# Mutational analysis of a nanobody designed against an MTTase N-terminal domain

The target was the MTTase N-terminal domain of tRNA-2-methylthio-N(6)-dimethylallyladenosine synthase from *Frankia alni*.

Target sequence: RSYEVRTFGCQMNVHDSERLSGLLESAGYVPAPPGSEADVVVFNTCAVRENADNRLYGNLGQLVPVKKGHPGMQIAVGGCLAQKDRSTILDRAPWVDVVFGTHNLHRLPVLLERARH

Starting nanobody, numbered sequentially along the chain: EVQLVESGGGVVQPGGSLRLSCAASGFTISDTAMYWYRQAAGIERELIASILWYGGTDYVKSVKGRFTISRDNSENTMYLQMNSLRAEDTGLYYCAKLRPRFDDGVYVEGSKEYYWGQGTLVTVSS

Computed backbone of the complex, before any changes:
Amino acid sequence: RSYEVRTFGCQMNVHDSERLSGLLESAGYVPAPPGSEADVVVFNTCAVRENADNRLYGNLGQLVPVKKGHPGMQIAVGGCLAQKDRSTILDRAPWVDVVFGTHNLHRLPVLLERARH
Amino acid sequence: EVQLVESGGGVVQPGGSLRLSCAASGFTISDTAMYWYRQAAGIERELIASILWYGGTDYVKSVKGRFTISRDNSENTMYLQMNSLRAEDTGLYYCAKLRPRFDDGVYVEGSKEYYWGQGTLVTVSS
Repeated sequence: RSYEVRTFGCQMNVHDSERLSGLLESAGYVPAPPGSEADVVVFNTCAVRENADNRLYGNLGQLVPVKKGHPGMQIAVGGCLAQKDRSTILDRAPWVDVVFGTHNLHRLPVLLERARH
Repeated sequence: EVQLVESGGGVVQPGGSLRLSCAASGFTISDTAMYWYRQAAGIERELIASILWYGGTDYVKSVKGRFTISRDNSENTMYLQMNSLRAEDTGLYYCAKLRPRFDDGVYVEGSKEYYWGQGTLVTVSS
């Protein structure tokens, strides 16, 4: 039930990251303690820039072994990149459990529950 | 249109080697996680090896150390080098790529499908 939001891209994403945190907390999630593994990691992506893309996929790749050792861990990717390039995200990172666009941000808690089942 | 075509299967003695190929079209394998599965008669398909877009690989215990997954990005082709083959390695070998289904523009785990090739048969016998 712990969560972490990781933000990639421009400064405008900070607003959406705060909203994502609020939505998750309203659904009963708690922020993961510093240095602990979250039960849910949400990647909030903004405009596509080459450096931001490399960092996103590097971060996602580092979660492969973490997810193997943490049964029930969920990974969600949202924001502008998820809206524009959703198939590429899953082509590169099929261990991602939820991909949602900017129009579906408010749905994140429901989507996480669907992915568990 | 995504297509996967396996080749390189055949009959081989125990201890022998084979290299399987998976020719891909409709997408770029260097950007895509790819998988090898195998299926023995009467059993469900079993994942045996994976290769991620950055080149990282993983294997099930029964083949680790004997099988090597690789790819040639210039030929858009994935390979499975199989060494020290055993009778229990006999089966139909498939390459696979995730085929996610989006509902209202959203992907949720549990709607996962795969693109499959036709399979290539490997028989290990004396």

All structures and binding effects described here came from computation rather than experiment.

## 1. Position 31

Mutating D to Y at position 31, in CDR1, gave a poorer predicted binder than the starting design. The aspartate had formed a salt bridge with target R92, which a neutral tyrosine could not reproduce. The variant could not be placed reliably, however, so it was unclear whether lost charge or added bulk was responsible. The starting design remained the current lead.

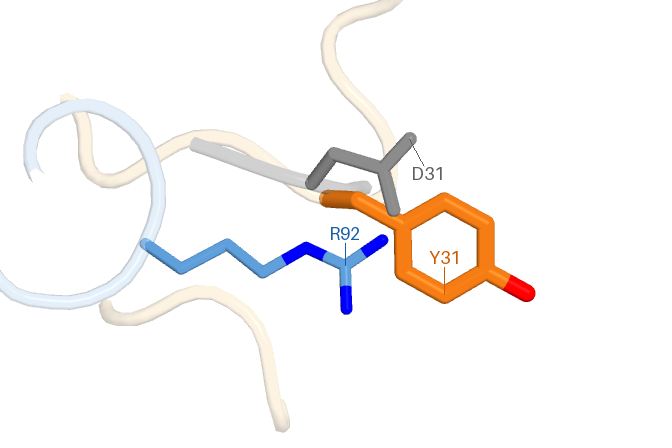
D to Y at position 31 beside target R92, with the old side chain in gray, the new one in orange and the target in blue. These views use one predicted model apiece and draw its polar contacts as dashes; the text goes by what most predictions agree on, which may be fewer bonds.

## 2. Positions 33, 100 and 106

A variant combining A to N at position 33, P to M at position 100 and V to M at position 106 ranked far lower. In CDR1, A33 had touched target P94 and shared a backbone hydrogen bond with target D91. In CDR3, P100 had rested on target L90, and V106 on target F100, N104 and L111. Longer side chains may have fitted these sites poorly, but no dependable structure emerged to confirm this.

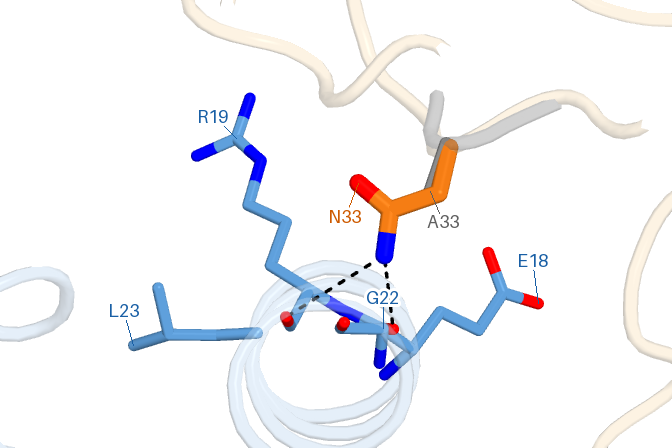
A to N at position 33, with the old binder overlaid on the new pose near target E18, R19, G22 and L23.

## 3. Position 31

With D to I at position 31, predicted affinity was essentially unchanged, and the mutation was not kept. Isoleucine gave up the salt bridge and only grazed target D91 and R92. New contacts elsewhere, including a hydrogen bond from binder W53 to the backbone of target R92, may have compensated. The salt bridge thus appeared dispensable, making charge loss alone an unlikely explanation for the tyrosine result.

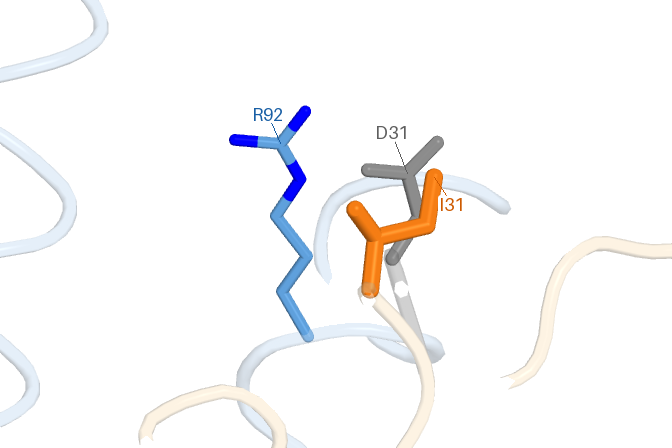
D to I at position 31, shown with target R92.

## 4. Positions 102, 109 and 112

The predicted effect of F to W at position 102, E to R at position 109 and K to W at position 112 was negative. Among these CDR3 residues, F102 had lain against target R86 and L90, E109 had sat by target D97, and K112 had just reached target P94. The new binding geometry was too uncertain to implicate any one mutation.

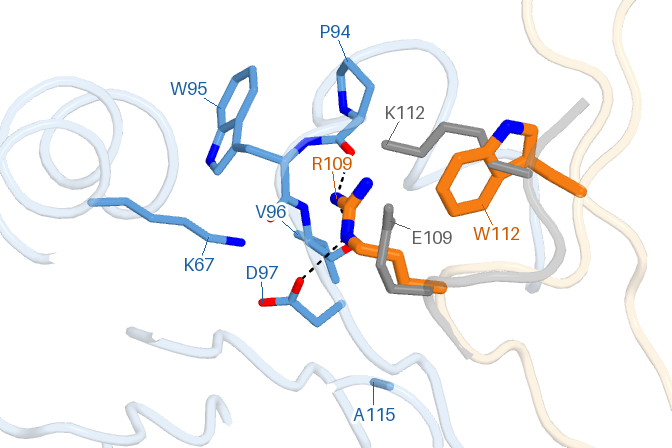
E to R at position 109 and K to W at position 112, with target K67, P94, W95 and D97.

## 5. Positions 102, 107 and 109

Combining F to W at position 102, Y to I at position 107 and E to R at position 109 produced a better predicted binder, which became the current lead. W102 lay against target Q83, R86 and G101. I107 preserved the backbone hydrogen bond with target V99 and contacted target S87 and L90.

E109 had held a negative charge close to target D97. Arginine removed that likely repulsion, retained the backbone pairing and added a hydrogen bond to the backbone of target P94. Since the mutations at 102 and 109 had also appeared in variant 4, their value seemed to depend on the accompanying residues.

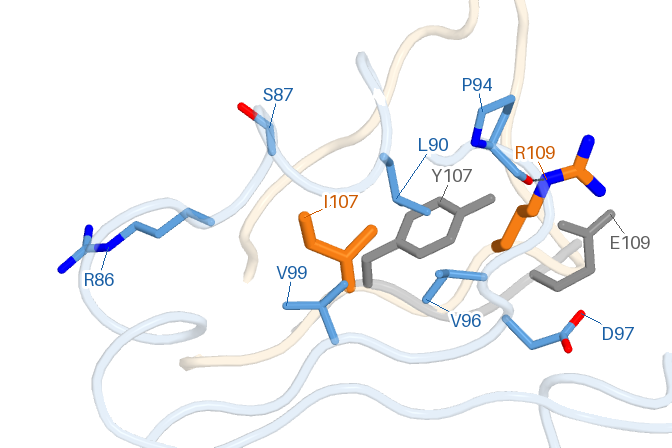
Y to I at position 107 and E to R at position 109, with target S87, L90, P94, D97 and V99.

## 6. Positions 108, 109 and 112

Predicted affinity decreased sharply with V to K at position 108, R to Y at position 109 and K to W at position 112. V108 had nestled against target L111, R114 and A115, where lysine would bring a positive charge to a largely nonpolar patch beside an arginine. Tyrosine would also remove the positive charge near target D97. Both explanations remained tentative without a trustworthy pose.

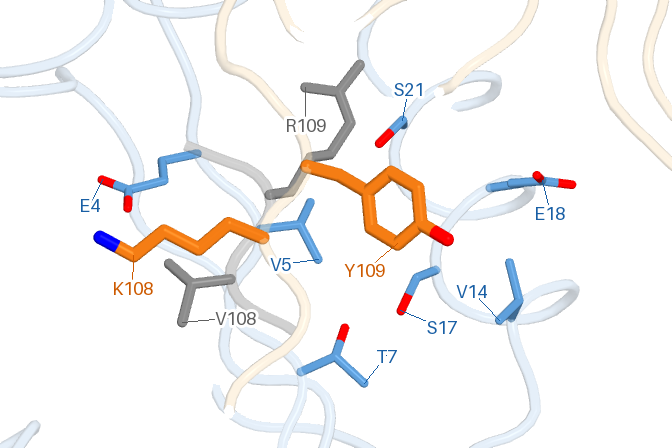
R to Y at position 109 and V to K at position 108, with the old binder overlaid on the new pose near target E4, V14 and E18.

## 7. Positions 104, 105 and 106

The variant carrying D to W at position 104, G to D at position 105 and V to L at position 106 came out far behind in the prediction. Binder D104 had formed a salt bridge with target R107, the G105 backbone had bonded to target G101 and N104, and V106 had contacted target F100 and L111. Enlarging these consecutive residues plausibly disturbed a closely fitted loop, although the new contacts could not be established.

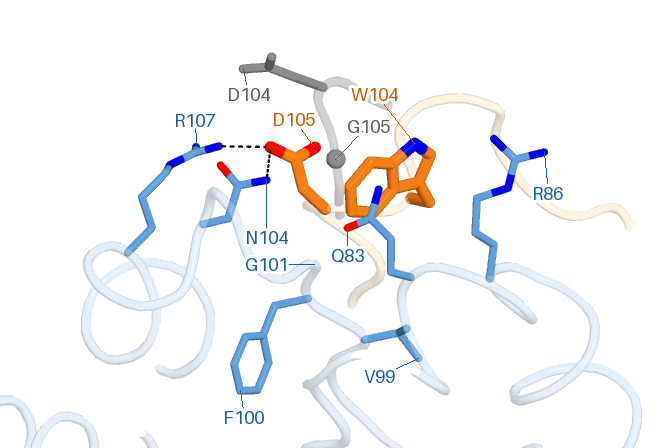
G to D at position 105 and D to W at position 104, with target G101, N104 and R107.

## 8. Positions 30, 102 and 107

Together, S to G at position 30, W to F at position 102 and I to Y at position 107 ranked about level with the current lead and were not adopted. Position 30 made no lasting contact in either form. The restored aromatics both touched target L90 and V99, while binder G105 lost its bond to target G101. This variant differed from the start only by G30 and R109, suggesting that the arginine mattered to the earlier gain.

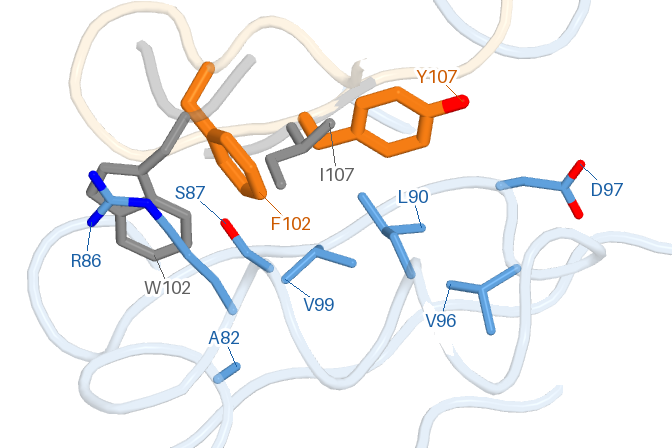
I to Y at position 107 and W to F at position 102, with target R86, L90, D97 and V99.

## 9. Positions 53, 112 and 114

After W to Y at position 53, K to W at position 112 and Y to F at position 114, predicted affinity increased, and all three were carried forward. In CDR2, Y53 leaned on target R92 as tryptophan had, while position 114 stayed out of steady contact. Unlike the lysine, W112 reached target L90. This hydrophobic contact was a plausible contributor, but it was not isolated, and W112 had also featured in lower-ranking variants 4 and 6.

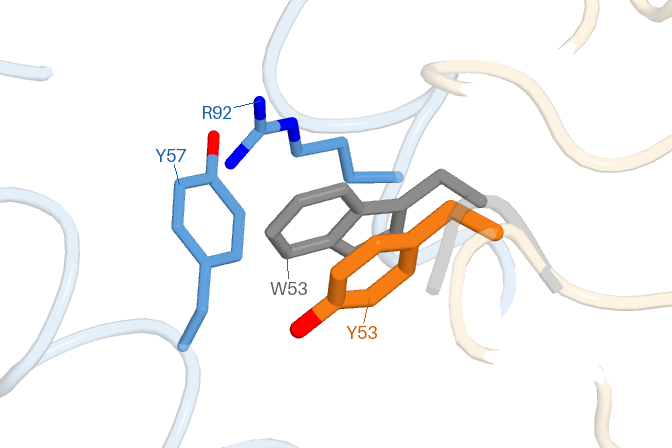
W to Y at position 53, with target Y57 and R92.

## 10. Positions 53, 102 and 107

Introducing Y to W at position 53, W to Y at position 102 and I to Y at position 107 made a much poorer predicted binder. W53 and Y102 gained hydrogen bonds to the backbones of target R92 and R86, respectively. However, position 102 left target Q83 and G101, and binder positions 100 and 107 both left target S87. The lost packing may have outweighed the added polar contacts.

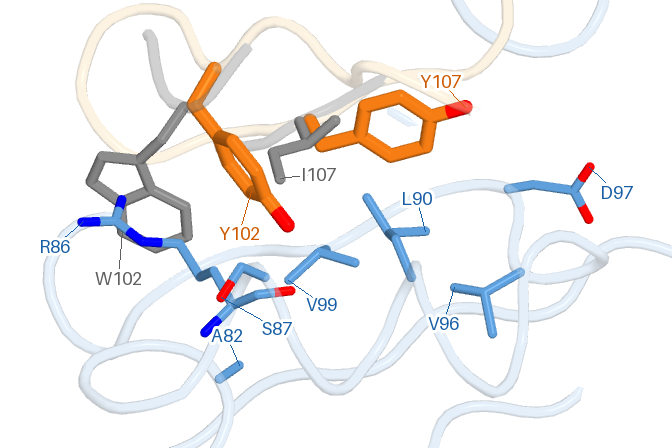
I to Y at position 107 and W to Y at position 102, with target R86, S87, L90 and V99.

## 11. Position 105

On its own, G to L at position 105 had a strongly negative predicted effect. The glycine backbone had hydrogen-bonded to target G101 and N104, whereas the leucine variant found no well-defined placement. Glycine permits close approaches and backbone angles that other residues resist, and this loop probably needed one or both. That reading also fitted variant 7.

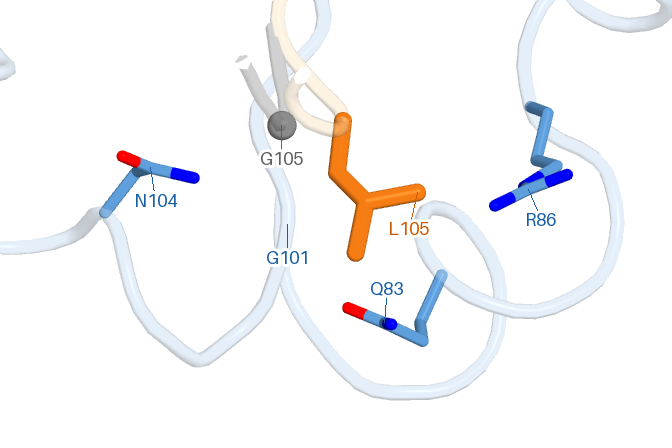
G to L at position 105, with target Q83, R86, G101 and N104.

## 12. Position 33

The single mutation A to Y at position 33 ranked far lower. Tyrosine kept the backbone bond to target D91 and the contact with target P94, and also reached target W95. Its neighbours fared worse: binder D31 lost its salt bridge, T32 left target D91, and L52 left target P94. The ring apparently displaced the surrounding loops from a surface that alanine let them approach.

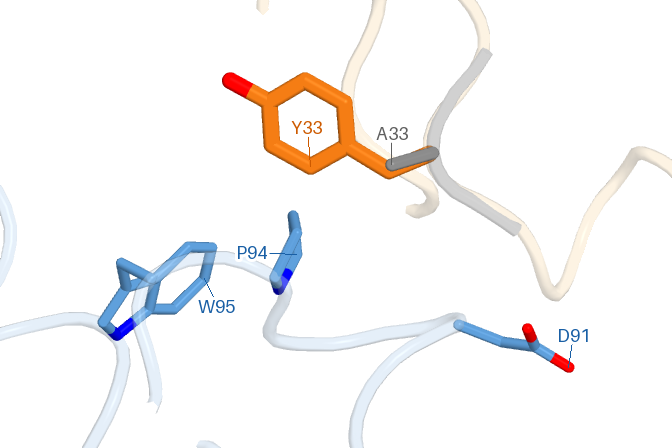
A to Y at position 33, with target D91, P94 and W95.

## 13. Positions 33, 58 and 109

With A to H at position 33, D to Q at position 58 and R to W at position 109, the nanobody came out far behind in the prediction. In the current lead, D58 in CDR2 formed a salt bridge with target K68, as R109 did with target D97. The variant removed both charges and again enlarged position 33. Any of these could have been costly, and the uncertain structure did not distinguish them.

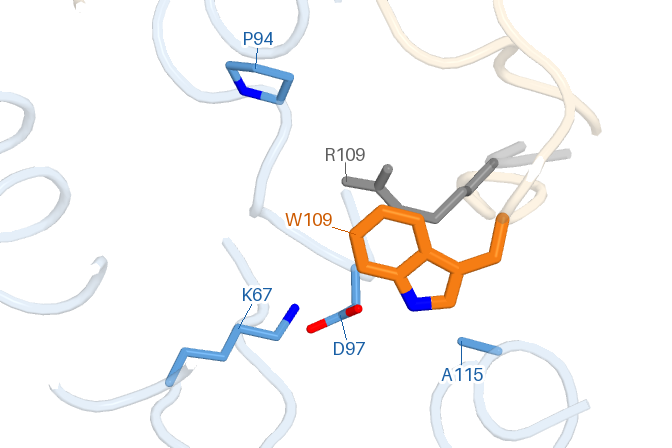
R to W at position 109, with the old binder overlaid on the new pose near target K67, P94, D97 and A115.

## 14. Position 109

Reverting R to E at position 109 probably decreased predicted affinity. Despite lying near the like-charged target K67, arginine had paired with target D97 and bonded to the backbones of target P94 and V96. Glutamate held no stable contact, and the adjacent V108 lost its hold on target L111 and R114. Repulsion from target D97 was a reasonable inference, and arginine was retained.

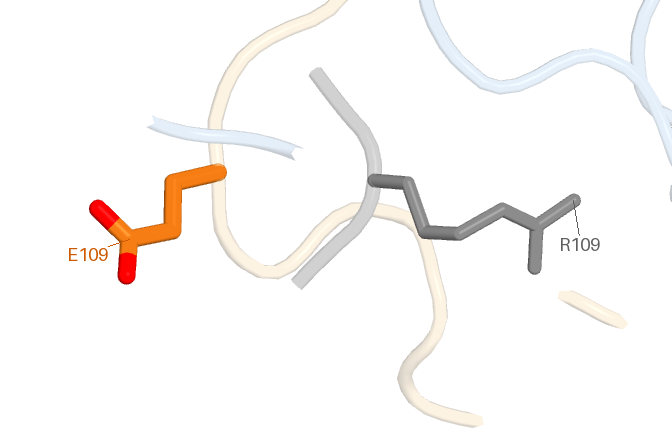
R to E at position 109, with the old binder overlaid on the new pose and no target residue near enough to draw.

## 15. Positions 102, 107 and 112

A variant with W to Y at position 102, I to Y at position 107 and W to K at position 112 was a much poorer predicted binder. The tyrosines repeated their contacts from variant 10, again giving up target Q83, G101 and S87. K112 exchanged packing against target L90 for a hydrogen bond to the backbone of target P94. Once more, new hydrogen bonds seemed not to repay lost packing.

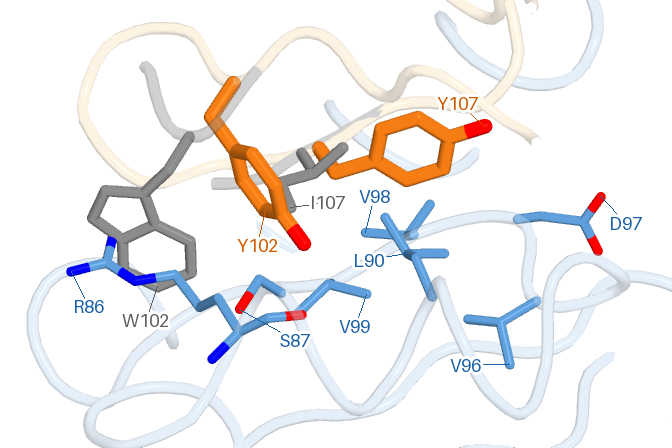
I to Y at position 107 and W to Y at position 102, with target R86, L90, D97 and V99.

## 16. Positions 53, 102 and 110

For Y to W at position 53, W to Y at position 102 and G to E at position 110, the predicted effect was strongly negative. Y53 had contacted target R92 and W102 the patch around target R86, while G110 had no regular partner. No reliable complex was obtained. Every variant containing Y102 had ranked far lower, which cast suspicion on it, although it was never tested alone.

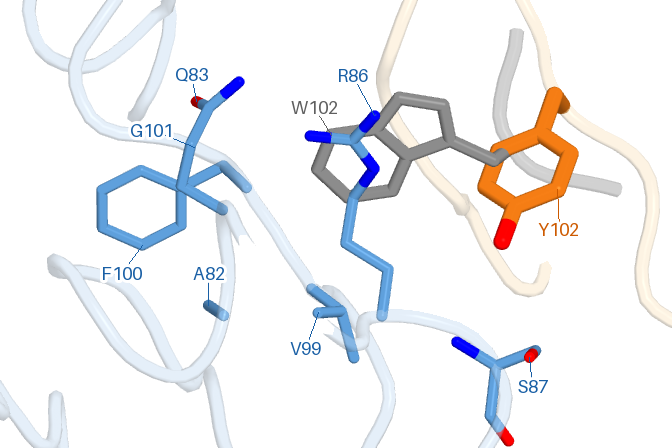
W to Y at position 102, with target Q83, R86, V99 and G101.

## 17. Position 29

Changing I to F at position 29, in CDR1, put the variant ahead in the prediction, and the mutation was kept. Neither residue engaged the target steadily, but nearby D31 now packed against target R92 in addition to forming its salt bridge. Phenylalanine may have adjusted the loop from within, since its direct contacts did not explain the gain.

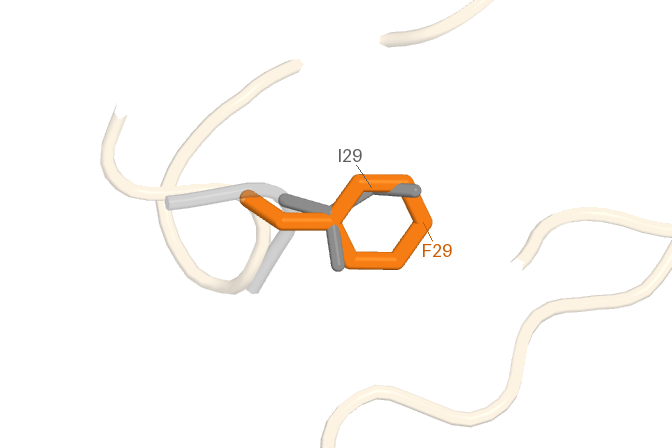
I to F at position 29, with no target residue near enough to draw.

## What the predictions favored

Variant 17 was the best design overall and ranked far higher than the start, with a confidently modelled interface. It carried F29, Y53, W102, I107, R109, W112 and F114.

Final sequence: EVQLVESGGGVVQPGGSLRLSCAASGFTFSDTAMYWYRQAAGIERELIASILYYGGTDYVKSVKGRFTISRDNSENTMYLQMNSLRAEDTGLYYCAKLRPRWDDGVIVRGSWEFYWGQGTLVTVSS

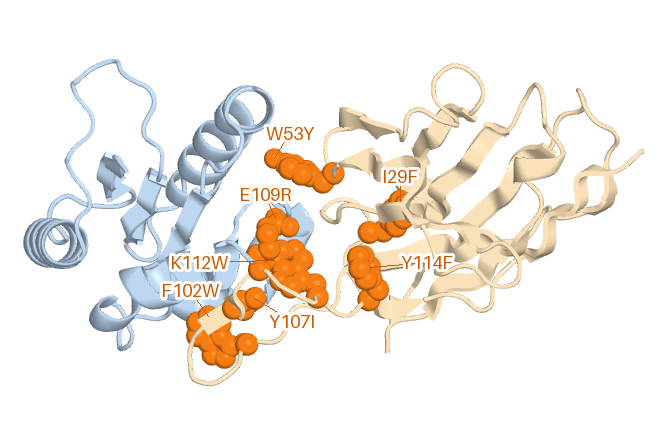
The final complex, with the target in pale blue, the binder in pale orange and side chains that differ from the start as orange spheres.

The predictions favored an interface carried mainly by CDR3. Its backbone paired with target G101, V99 and D97 through binder positions 105, 107 and 109. Nonpolar P100, I107 and W112 covered target L90, while V106 and V108 met the patch around target L111. Tryptophan suited position 102, although F102 with Y107 did comparably in one background. Complementary charges paired binder R109 with target D97, D104 with target R107, K97 with target D91 and D58 with target K68. Near target R92, an aromatic residue occupied position 53, the charge at 31 was replaceable, and phenylalanine at 29 appeared to help indirectly.

The predictions most clearly disfavored bulk in place of binder A33 or G105. They also argued against tyrosine at 31, probably glutamate at 109 and, from combined mutations only, tyrosine at 102. Extra hydrogen bonds offered no evident predicted advantage when existing packing was sacrificed.